A protein surface that mixes oily and charged side chains poses a double problem: a binder must cover the nonpolar groups without stranding a charge away from water. When much of that surface is loop, there are also exposed backbone groups that need hydrogen-bonding partners. The site considered here, on proteinase inhibitor I13 from Eucalypteae, is of this kind. All structures and binding effects described below come from computation, and none has been measured.

The target sequence is: MGDITKHPYPPCYNGRLCDSRECCFDSKDRVRVEWPELVGQNGEKAKAVIEKDNAYVTVILIRVKKEIGFTDFCCNRVYVWIDEKGNVFQMPLVG

The starting design, an 82-residue minibinder, is: LSLRERVLAIAKVVYYKLRKKYSEDKAFELMYEFATLLRREGLSNQVINLDGVDDNFSEDDYPSEAVEKAKYYLKKIEEMVQ

In silico complex, binder last:
Amino acid sequence: MGDITKHPYPPCYNGRLCDSRECCFDSKDRVRVEWPELVGQNGEKAKAVIEKDNAYVTVILIRVKKEIGFTDFCCNRVYVWIDEKGNVFQMPLVG
Amino acid sequence: LSLRERVLAIAKVVYYKLRKKYSEDKAFELMYEFATLLRREGLSNQVINLDGVDDNFSEDDYPSEAVEKAKYYLKKIEEMVQ
């Protein structure tokens, strides 16, 4: 799992633009796409859990009100929004 | 400077110029239009860090090319929201 699966810049290589998170959903892969139980947990811990649960994604920690995320729905990305204490602010979702 | 560093420099200057014209909340909202423009031009990044854009911010601390690109993006953002 080298640099090509992480796609750090630009984040999405497949060229497919999704209108919604459901576009990234693929029941045939049977991987997790949401993590409601991680809200309130440490962001770095959440990153480790998510990347173990879904081998196709890279977690990007993003600070609420300090950083801007991109508005595409990227199926190999999970934004983990963290508060000032570094804790997960909202439910992580693929996209 | 890497491409990521150059994009970040442009972003901070854009945000600074927006902050001079709009409230902090509106300027931050408009930065999502900036992110849309970057994506359309193939310059998207994972995140854009807007720290350090306060009353002590100075465009003189940034490369002139970043300031000129920021003017270009500011014009485009304003066209999108008119």
């Amino acid at each position: 799992m080298g640099d090509i699966t992480k796609h750090p810049y630009p984040p999405c290589y497949n060229g497919r633009l999704c209108d919604s998170r459901e576009c990234c959903f693929d029941s045939k892969d049977r991987v997790r796409v949401e993590w409601p139980e991680l809200v309130g947990q440490n962001g770095e811990k959440a990153k480790a859990v998510i990347e173990k649960d879904n081998a196709y994604v890279t977690v990007i920690l993003i600070r609420v009100k300090k950083e801007i995320g991109f508005t595409d729905f990227c199926c190999n990305r999970v934004y983990v929004w963290i508060d000032e204490k570094g804790n997960v602010f909202q439910m992580p979702l693929v996209g | 400077l890497s491409l990521r560093e150059r994009v970040l420099a442009i972003a901070k200057v854009v945000y600074y110029k927006l902050r001079k014209k709009y409230s902090e909340d509106k300027a931050f909202e408009l930065m999502y239009e900036f992110a849309t423009l970057l994506r359309r031009e193939g310059l998207s990044n994972q995140v854009i860090n807007l720290d350090g854009v306060d009353d002590n911010f100075s465009e003189d601390d940034y490369p002139s090319e970043a300031v000129e690109k920021a003017k270009y993006y500011l014009k485009k953002i304003e066209e999108m929201v008119q």

At the center of the site, a target loop runs from K65 to D72 and displays the hydrophobic I68 and F70. A neighboring strand supplies I60, I62 and R63. The binder meets this surface with its second helix, which bears F28, M31, Y32 and A35, and with the long loop that follows, whose residues 48 and 50 pair backbone to backbone with the target. Each round edits the running best, initially the starting design, and is compared with it.

Round 1 combines A35L, N56D and P63S, and predicted affinity falls. Binder A35 rests against target F70, while the loop residues N56 and P63 have no lasting contact with the target. The variant cannot be placed reliably, so its new contacts are unknown. Since the edits alter interface bulk, charge and loop stiffness at once, none can be singled out, and all are dropped.

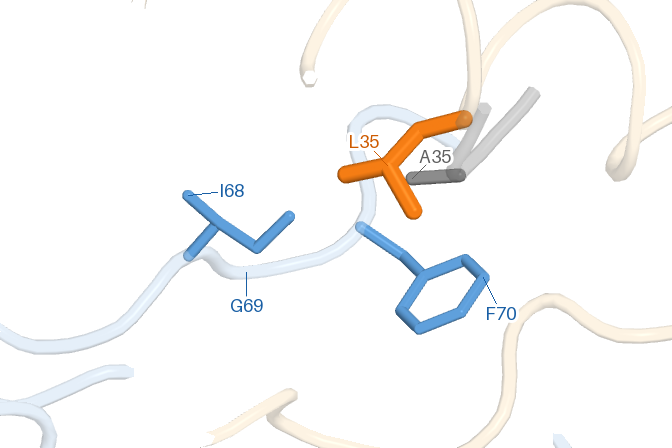
A35L beside target I68, G69 and F70, with the old side chain in gray, the new one in orange and target residues in blue. In every panel, a dashed line is a polar contact in that particular model; the text follows the consensus of the predictions, so the two can differ.

Round 2 tries I48V, and predicted affinity drops. Binder I48 hydrogen-bonds through its backbone to that of target I68, and its side chain lies against target I68 and F70. Valine keeps the branched shape but is one carbon shorter, and no dependable pose emerges. The inference is that this position needs a close fit, with even a small gap carrying a cost.

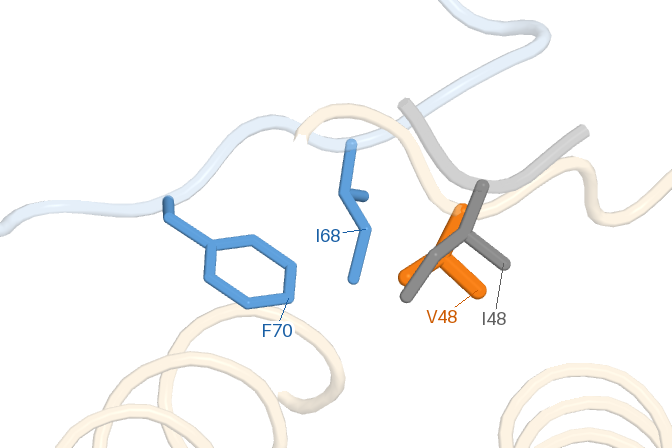
I48V with target I68 and F70.

In round 3 the edit is A35D, which lowers predicted affinity. The alanine's methyl group had touched the ring of target F70; where the aspartate sits is uncertain, as the complex is no longer well defined. A carboxylate pressed against a nonpolar surface would give up water without gaining a partner, a plausible reason for the loss.

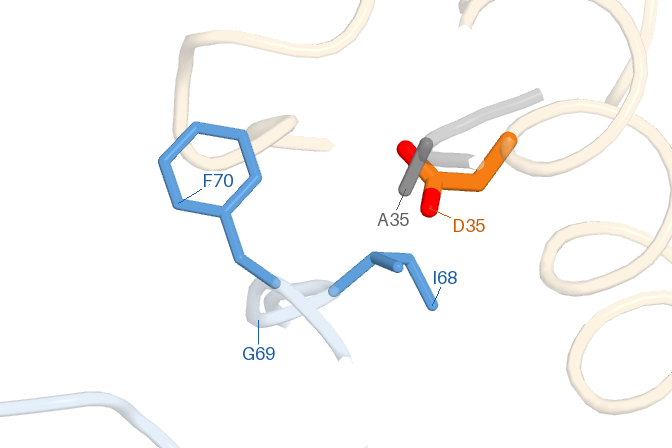
A35D near target I68, G69 and F70.

Round 4 brings I48F, N49D and L50F, and predicted affinity falls steeply. Besides the contacts of I48, this stretch of the binder provides a hydrogen bond from N49 to target R63, a backbone pairing between L50 and target K66, and side-chain contact between L50 and target I68. No trustworthy arrangement is found for the variant. Aspartate might seem a natural partner for arginine, but its effect cannot be separated from that of the aromatic rings added on either side.

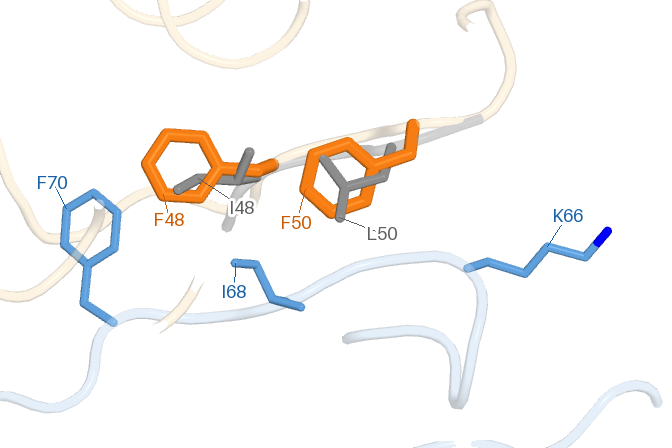
I48F and L50F with target K66, I68 and F70.

Round 5 makes A35K, L43M and L50E, with a large fall in predicted affinity. Binder A35 and L50 had covered target F70 and I68 respectively, and L43 had no consistent contact. The variant's placement is unresolved. Putting charges where nonpolar groups met the target is a likely cause, although this round cannot apportion the blame.

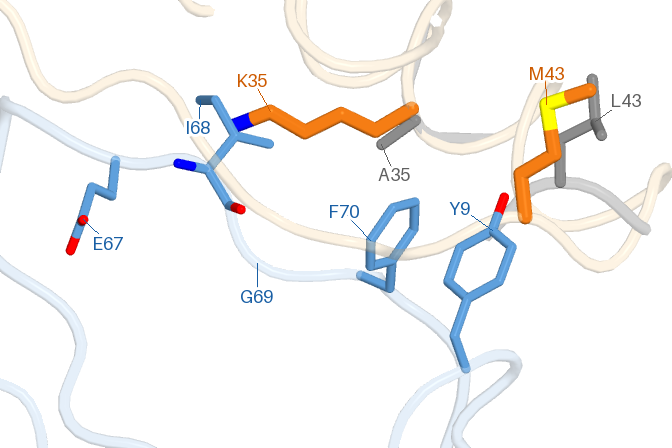
A35K and L43M, laid onto the earlier design's pose, with target Y9, E67, I68, G69 and F70.

Round 6 tests I48F alone, and predicted affinity declines. The isoleucine's contacts with target I68 and F70 give way to an uncertain pose. Phenylalanine is amply hydrophobic, so together with the valine result this suggests that shape matters: neither a shorter chain nor a broad, flat ring substitutes for isoleucine. The loss is smaller than in round 4, implying that the other edits there added to the damage.

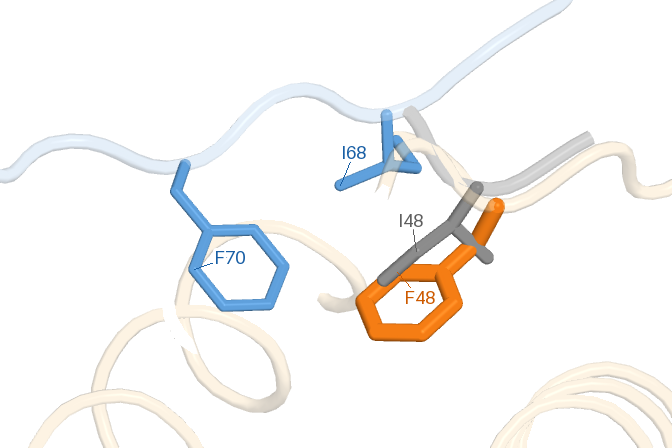
I48F next to target I68 and F70.

Round 7 introduces F28Y, T36S and E41M, and predicted affinity is essentially unchanged. Binder Y28 keeps the phenylalanine's contacts with target K65 and I68 and adds hydrogen bonds to the backbone of target K65 and E67. Binder residue 36 only grazes target T71 before and after, and residue 41 stays out of contact. Elsewhere, gains that include a salt bridge from binder D25 to target K65 come with losses, among them the contact of binder A35 with target F70. New hydrogen bonds often just replace bonds to water, which may explain the even result. The starting design remains the running best.

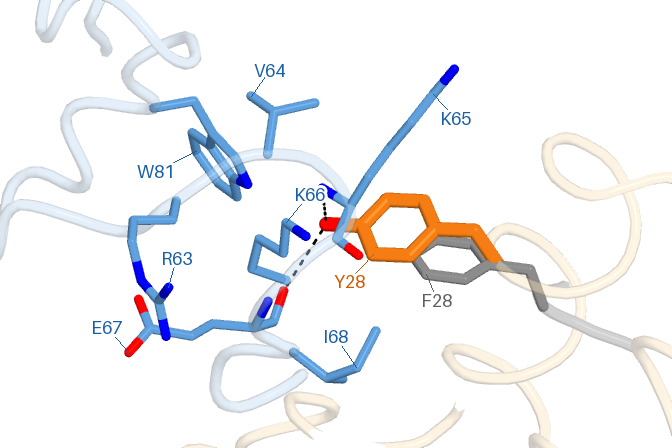
F28Y among target R63, V64, K65, K66, E67, I68 and W81.

With M31Y in round 8, predicted affinity drops sharply. Binder M31, on the second helix, lies against target I68, and the tyrosine variant has no well-supported pose. Methionine can bend to fit a narrow space, whereas a rigid ring with a polar tip may crowd either the target or the binder's own core.

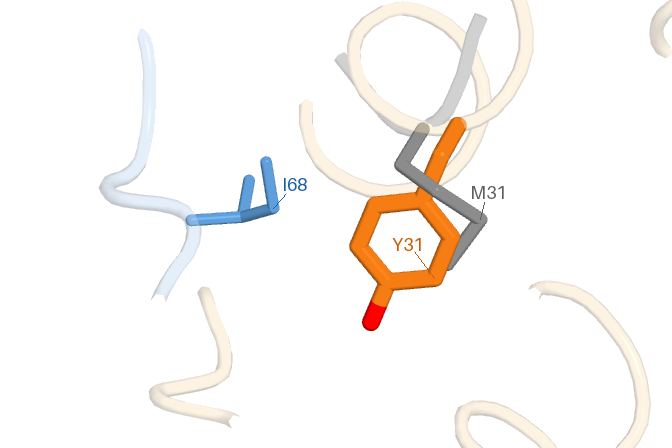
M31Y, laid onto the earlier design's pose, beside target I68.

Round 9 changes one loop residue, S44T, and predicted affinity holds about level. Threonine touches target F70 just as serine does. Binder F28 and D51 gain contact with target K66, and binder N49 with target E67, while binder M31 and L50 slip off target I68. The extra methyl group appears to be tolerated without a net benefit, and it is not kept.

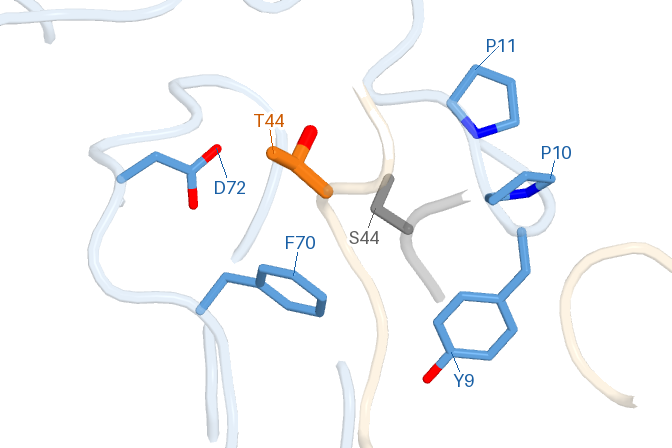
S44T with target Y9, P10, P11, F70 and D72.

Round 10 applies L50E by itself, and predicted affinity plunges. The leucine had paired its backbone with target K66 and laid its side chain on target I68; the variant cannot be positioned with confidence. Target K65 and K66 might look inviting to a glutamate, but the result suggests that nonpolar cover for I68 is worth more. This edit alone is enough to produce a large loss like that of round 5.

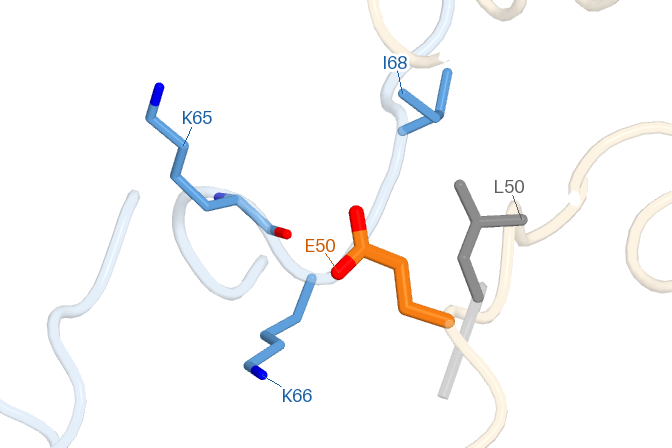
L50E, laid onto the earlier design's pose, with target K65, K66 and I68.

Round 11 combines L8Q, Q46M and E78K, and predicted affinity rises. Binder Q46 had touched target I60 and made a backbone hydrogen bond with target Y79, whereas M46 lies against target F70. Binder R39 also reaches F70, N45 hydrogen-bonds to the backbone of target P10, and F28 meets target K66, although M31 and L50 lose touch with target I68. Better burial of F70 is a reasonable explanation. However, residues 8 and 78, on the binder's first and third helices and clear of the target, could act through the fold or overall charge, so the credit stays with the group. All three edits enter the running best.

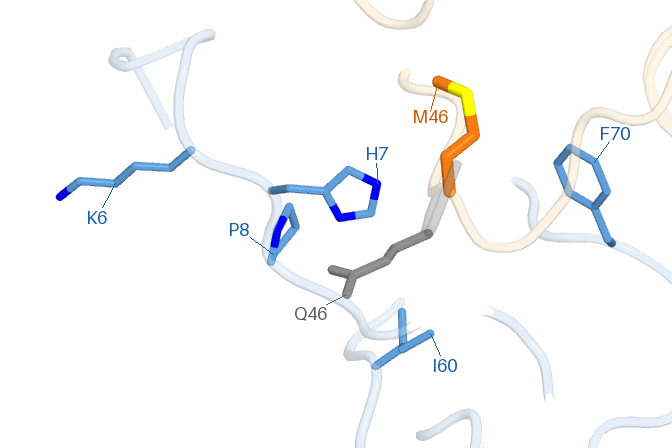
Q46M with target K6, H7, P8, I60 and F70.

Round 12 tries Y32E, L38W and N45V, and predicted affinity falls. On the binder, E32 only brushes target I68, where tyrosine sat firmly, and W38 only brushes target F70, where leucine did. V45 trades the hydrogen bond to target P10 for contact with F70. Binder M46 picks up target Y9, P10 and I60, but binder D51 loses its salt bridge, backbone pairing and packing with target K66. The new nonpolar contacts apparently do not repay what is lost, and the edits are discarded.

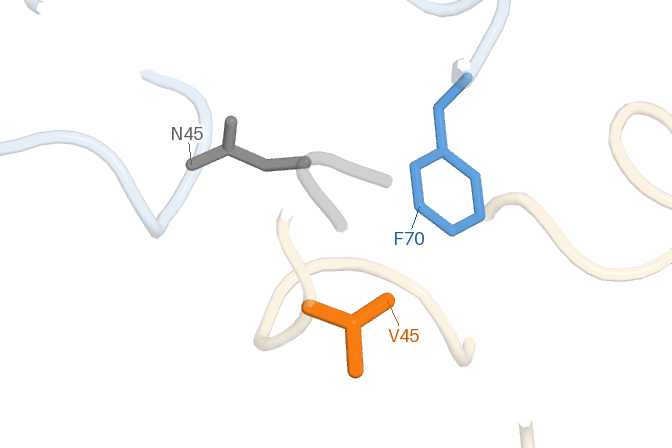
N45V beside target F70, with the old binder laid onto the new pose.

The edit in round 13, D51Y, sends predicted affinity far down. In the running best, binder D51 forms salt bridges with target R63 and K66 and pairs with the backbone of K66. With tyrosine, no convincing complex is obtained. A compact negative group suits this positive corner of the target, and a bulky neutral ring presumably cannot replace it.

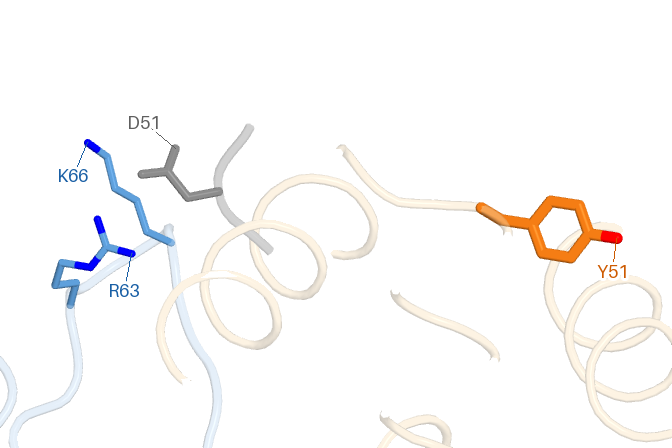
D51Y, laid onto the earlier design's pose, with target R63 and K66.

Round 14 makes I48R, and predicted affinity falls heavily. The isoleucine's backbone pairing and its fit against target I68 and F70 are replaced by a pose too uncertain to read. Arginine departs from isoleucine in both shape and charge, which probably explains why it appears to cost so much in a nonpolar spot that already disfavors valine and phenylalanine.

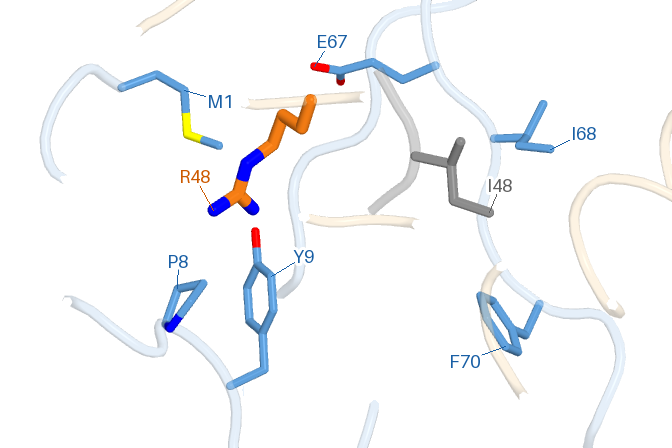
I48R, laid onto the earlier design's pose, with target M1, P8, Y9, E67, I68 and F70.

Round 15 tests E5A, and predicted affinity barely moves. Neither glutamate nor alanine at this position on the binder's first helix has a persistent contact with the target. The charge seems dispensable, but removing it offers no clear gain, so E5 stays.

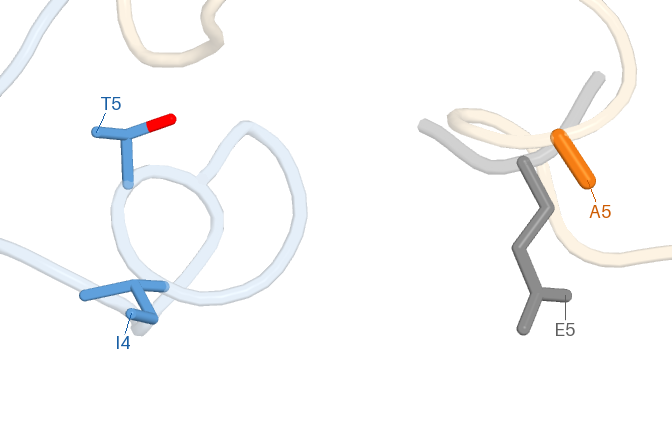
E5A with target I4 and T5.

Round 16 substitutes R39L, and the fall in predicted affinity is large. Binder R39 lies against both target F70 and D72, and the leucine variant finds no settled placement. Arginine's hydrocarbon stem can cover a ring while its charged tip stays near water and an acidic neighbor. Leucine offers only the nonpolar half, which may be inadequate at this boundary, although no salt bridge from R39 is seen.

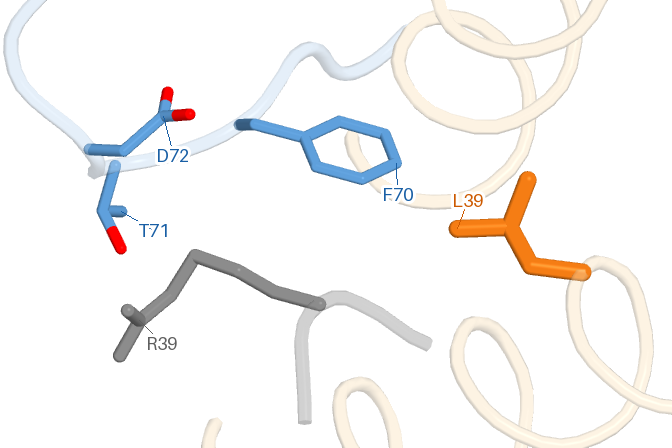
R39L, laid onto the earlier design's pose, with target F70, T71 and D72.

In round 17 the edit is A35L alone, and predicted affinity climbs. In the running best, binder A35 only skims target I68, G69 and F70, while leucine makes full contact with them. Binder L50 regains target I68, and F28 loses target K66. Leucine seems to fill a nonpolar hollow, which also fits the poor showing of aspartate and of the lysine-bearing variant. The same edit was part of the loss in round 1, but there it had two companions and a different background, and either difference could account for the contrast. L35 is carried forward.

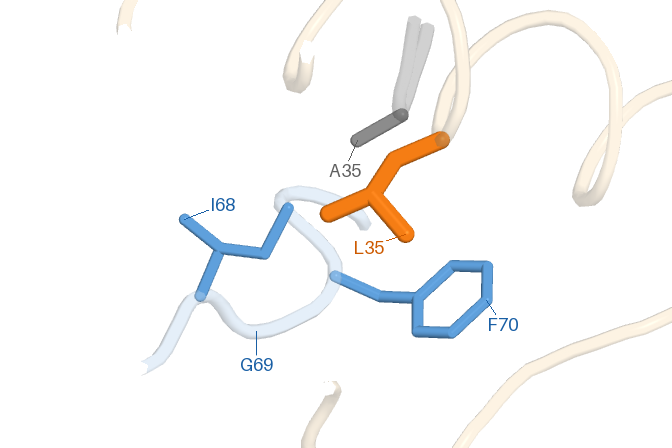
A35L against target I68, G69 and F70.

Round 18 makes K71Y on the binder's third helix, and predicted affinity rises. Neither side chain has a regular contact with the target, so direct interaction does not explain the gain. Elsewhere, binder R40 meets target F70 and forms a salt bridge with target D72, and F28 regains target K66. Binder R39 and M46 leave F70, and L35 leaves target G69. The tyrosine may subtly alter how the binder's helices and loop settle, though this is conjecture. The edit is kept.

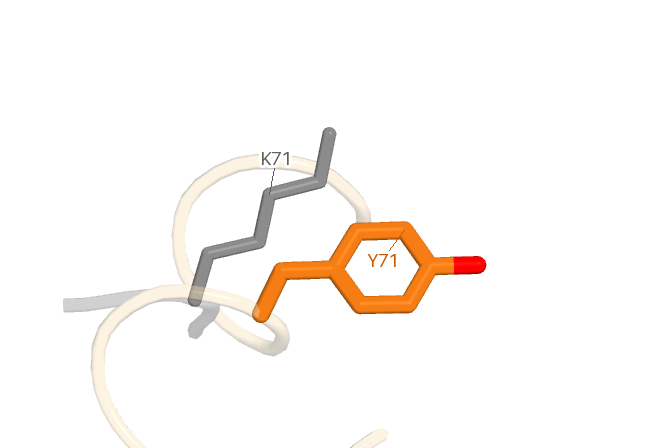
K71Y, with no target residue close enough to be drawn.

The best design overall thus carries L8Q, A35L, Q46M, K71Y and E78K. Its predicted affinity is far above that of the start, and its interface is modelled with confidence.

Its sequence is: LSLRERVQAIAKVVYYKLRKKYSEDKAFELMYEFLTLLRREGLSNMVINLDGVDDNFSEDDYPSEAVEKAYYYLKKIKEMVQ

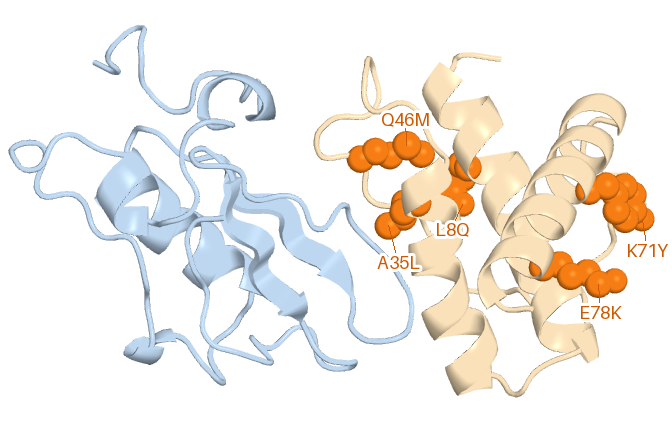
The final complex, with the target in pale blue, the binder in pale orange and side chains that differ from the start as orange spheres.

For this target, the predictions favor a binder that wraps target I68 and F70 in well-fitted nonpolar side chains while pairing with the backbone of their loop. Binder I48 and L50 supply that pairing, to target I68 and K66, and are best left as isoleucine and leucine. Binder F28, Y32 and L35 complete the cover of I68, while L35, L38 and L43 surround F70. Along the target's strands, binder V47 meets I62, and N45 meets I60 and R77.

At the rim, the predictions favor complementary polar groups: binder D51 against target R63 and K66, binder N49 bonded to R63, and binder R40 paired with target D72, though R40 also lies near the like charge of target R77. They argue against charge at binder positions 35, 48 and 50, a smaller or aromatic residue at 48, tyrosine at 31 or 51, and leucine in place of R39. Added hydrophobic bulk is favored where it fills a gap, as at 35, and elsewhere the side chain should match the shape and charge of the surface it faces.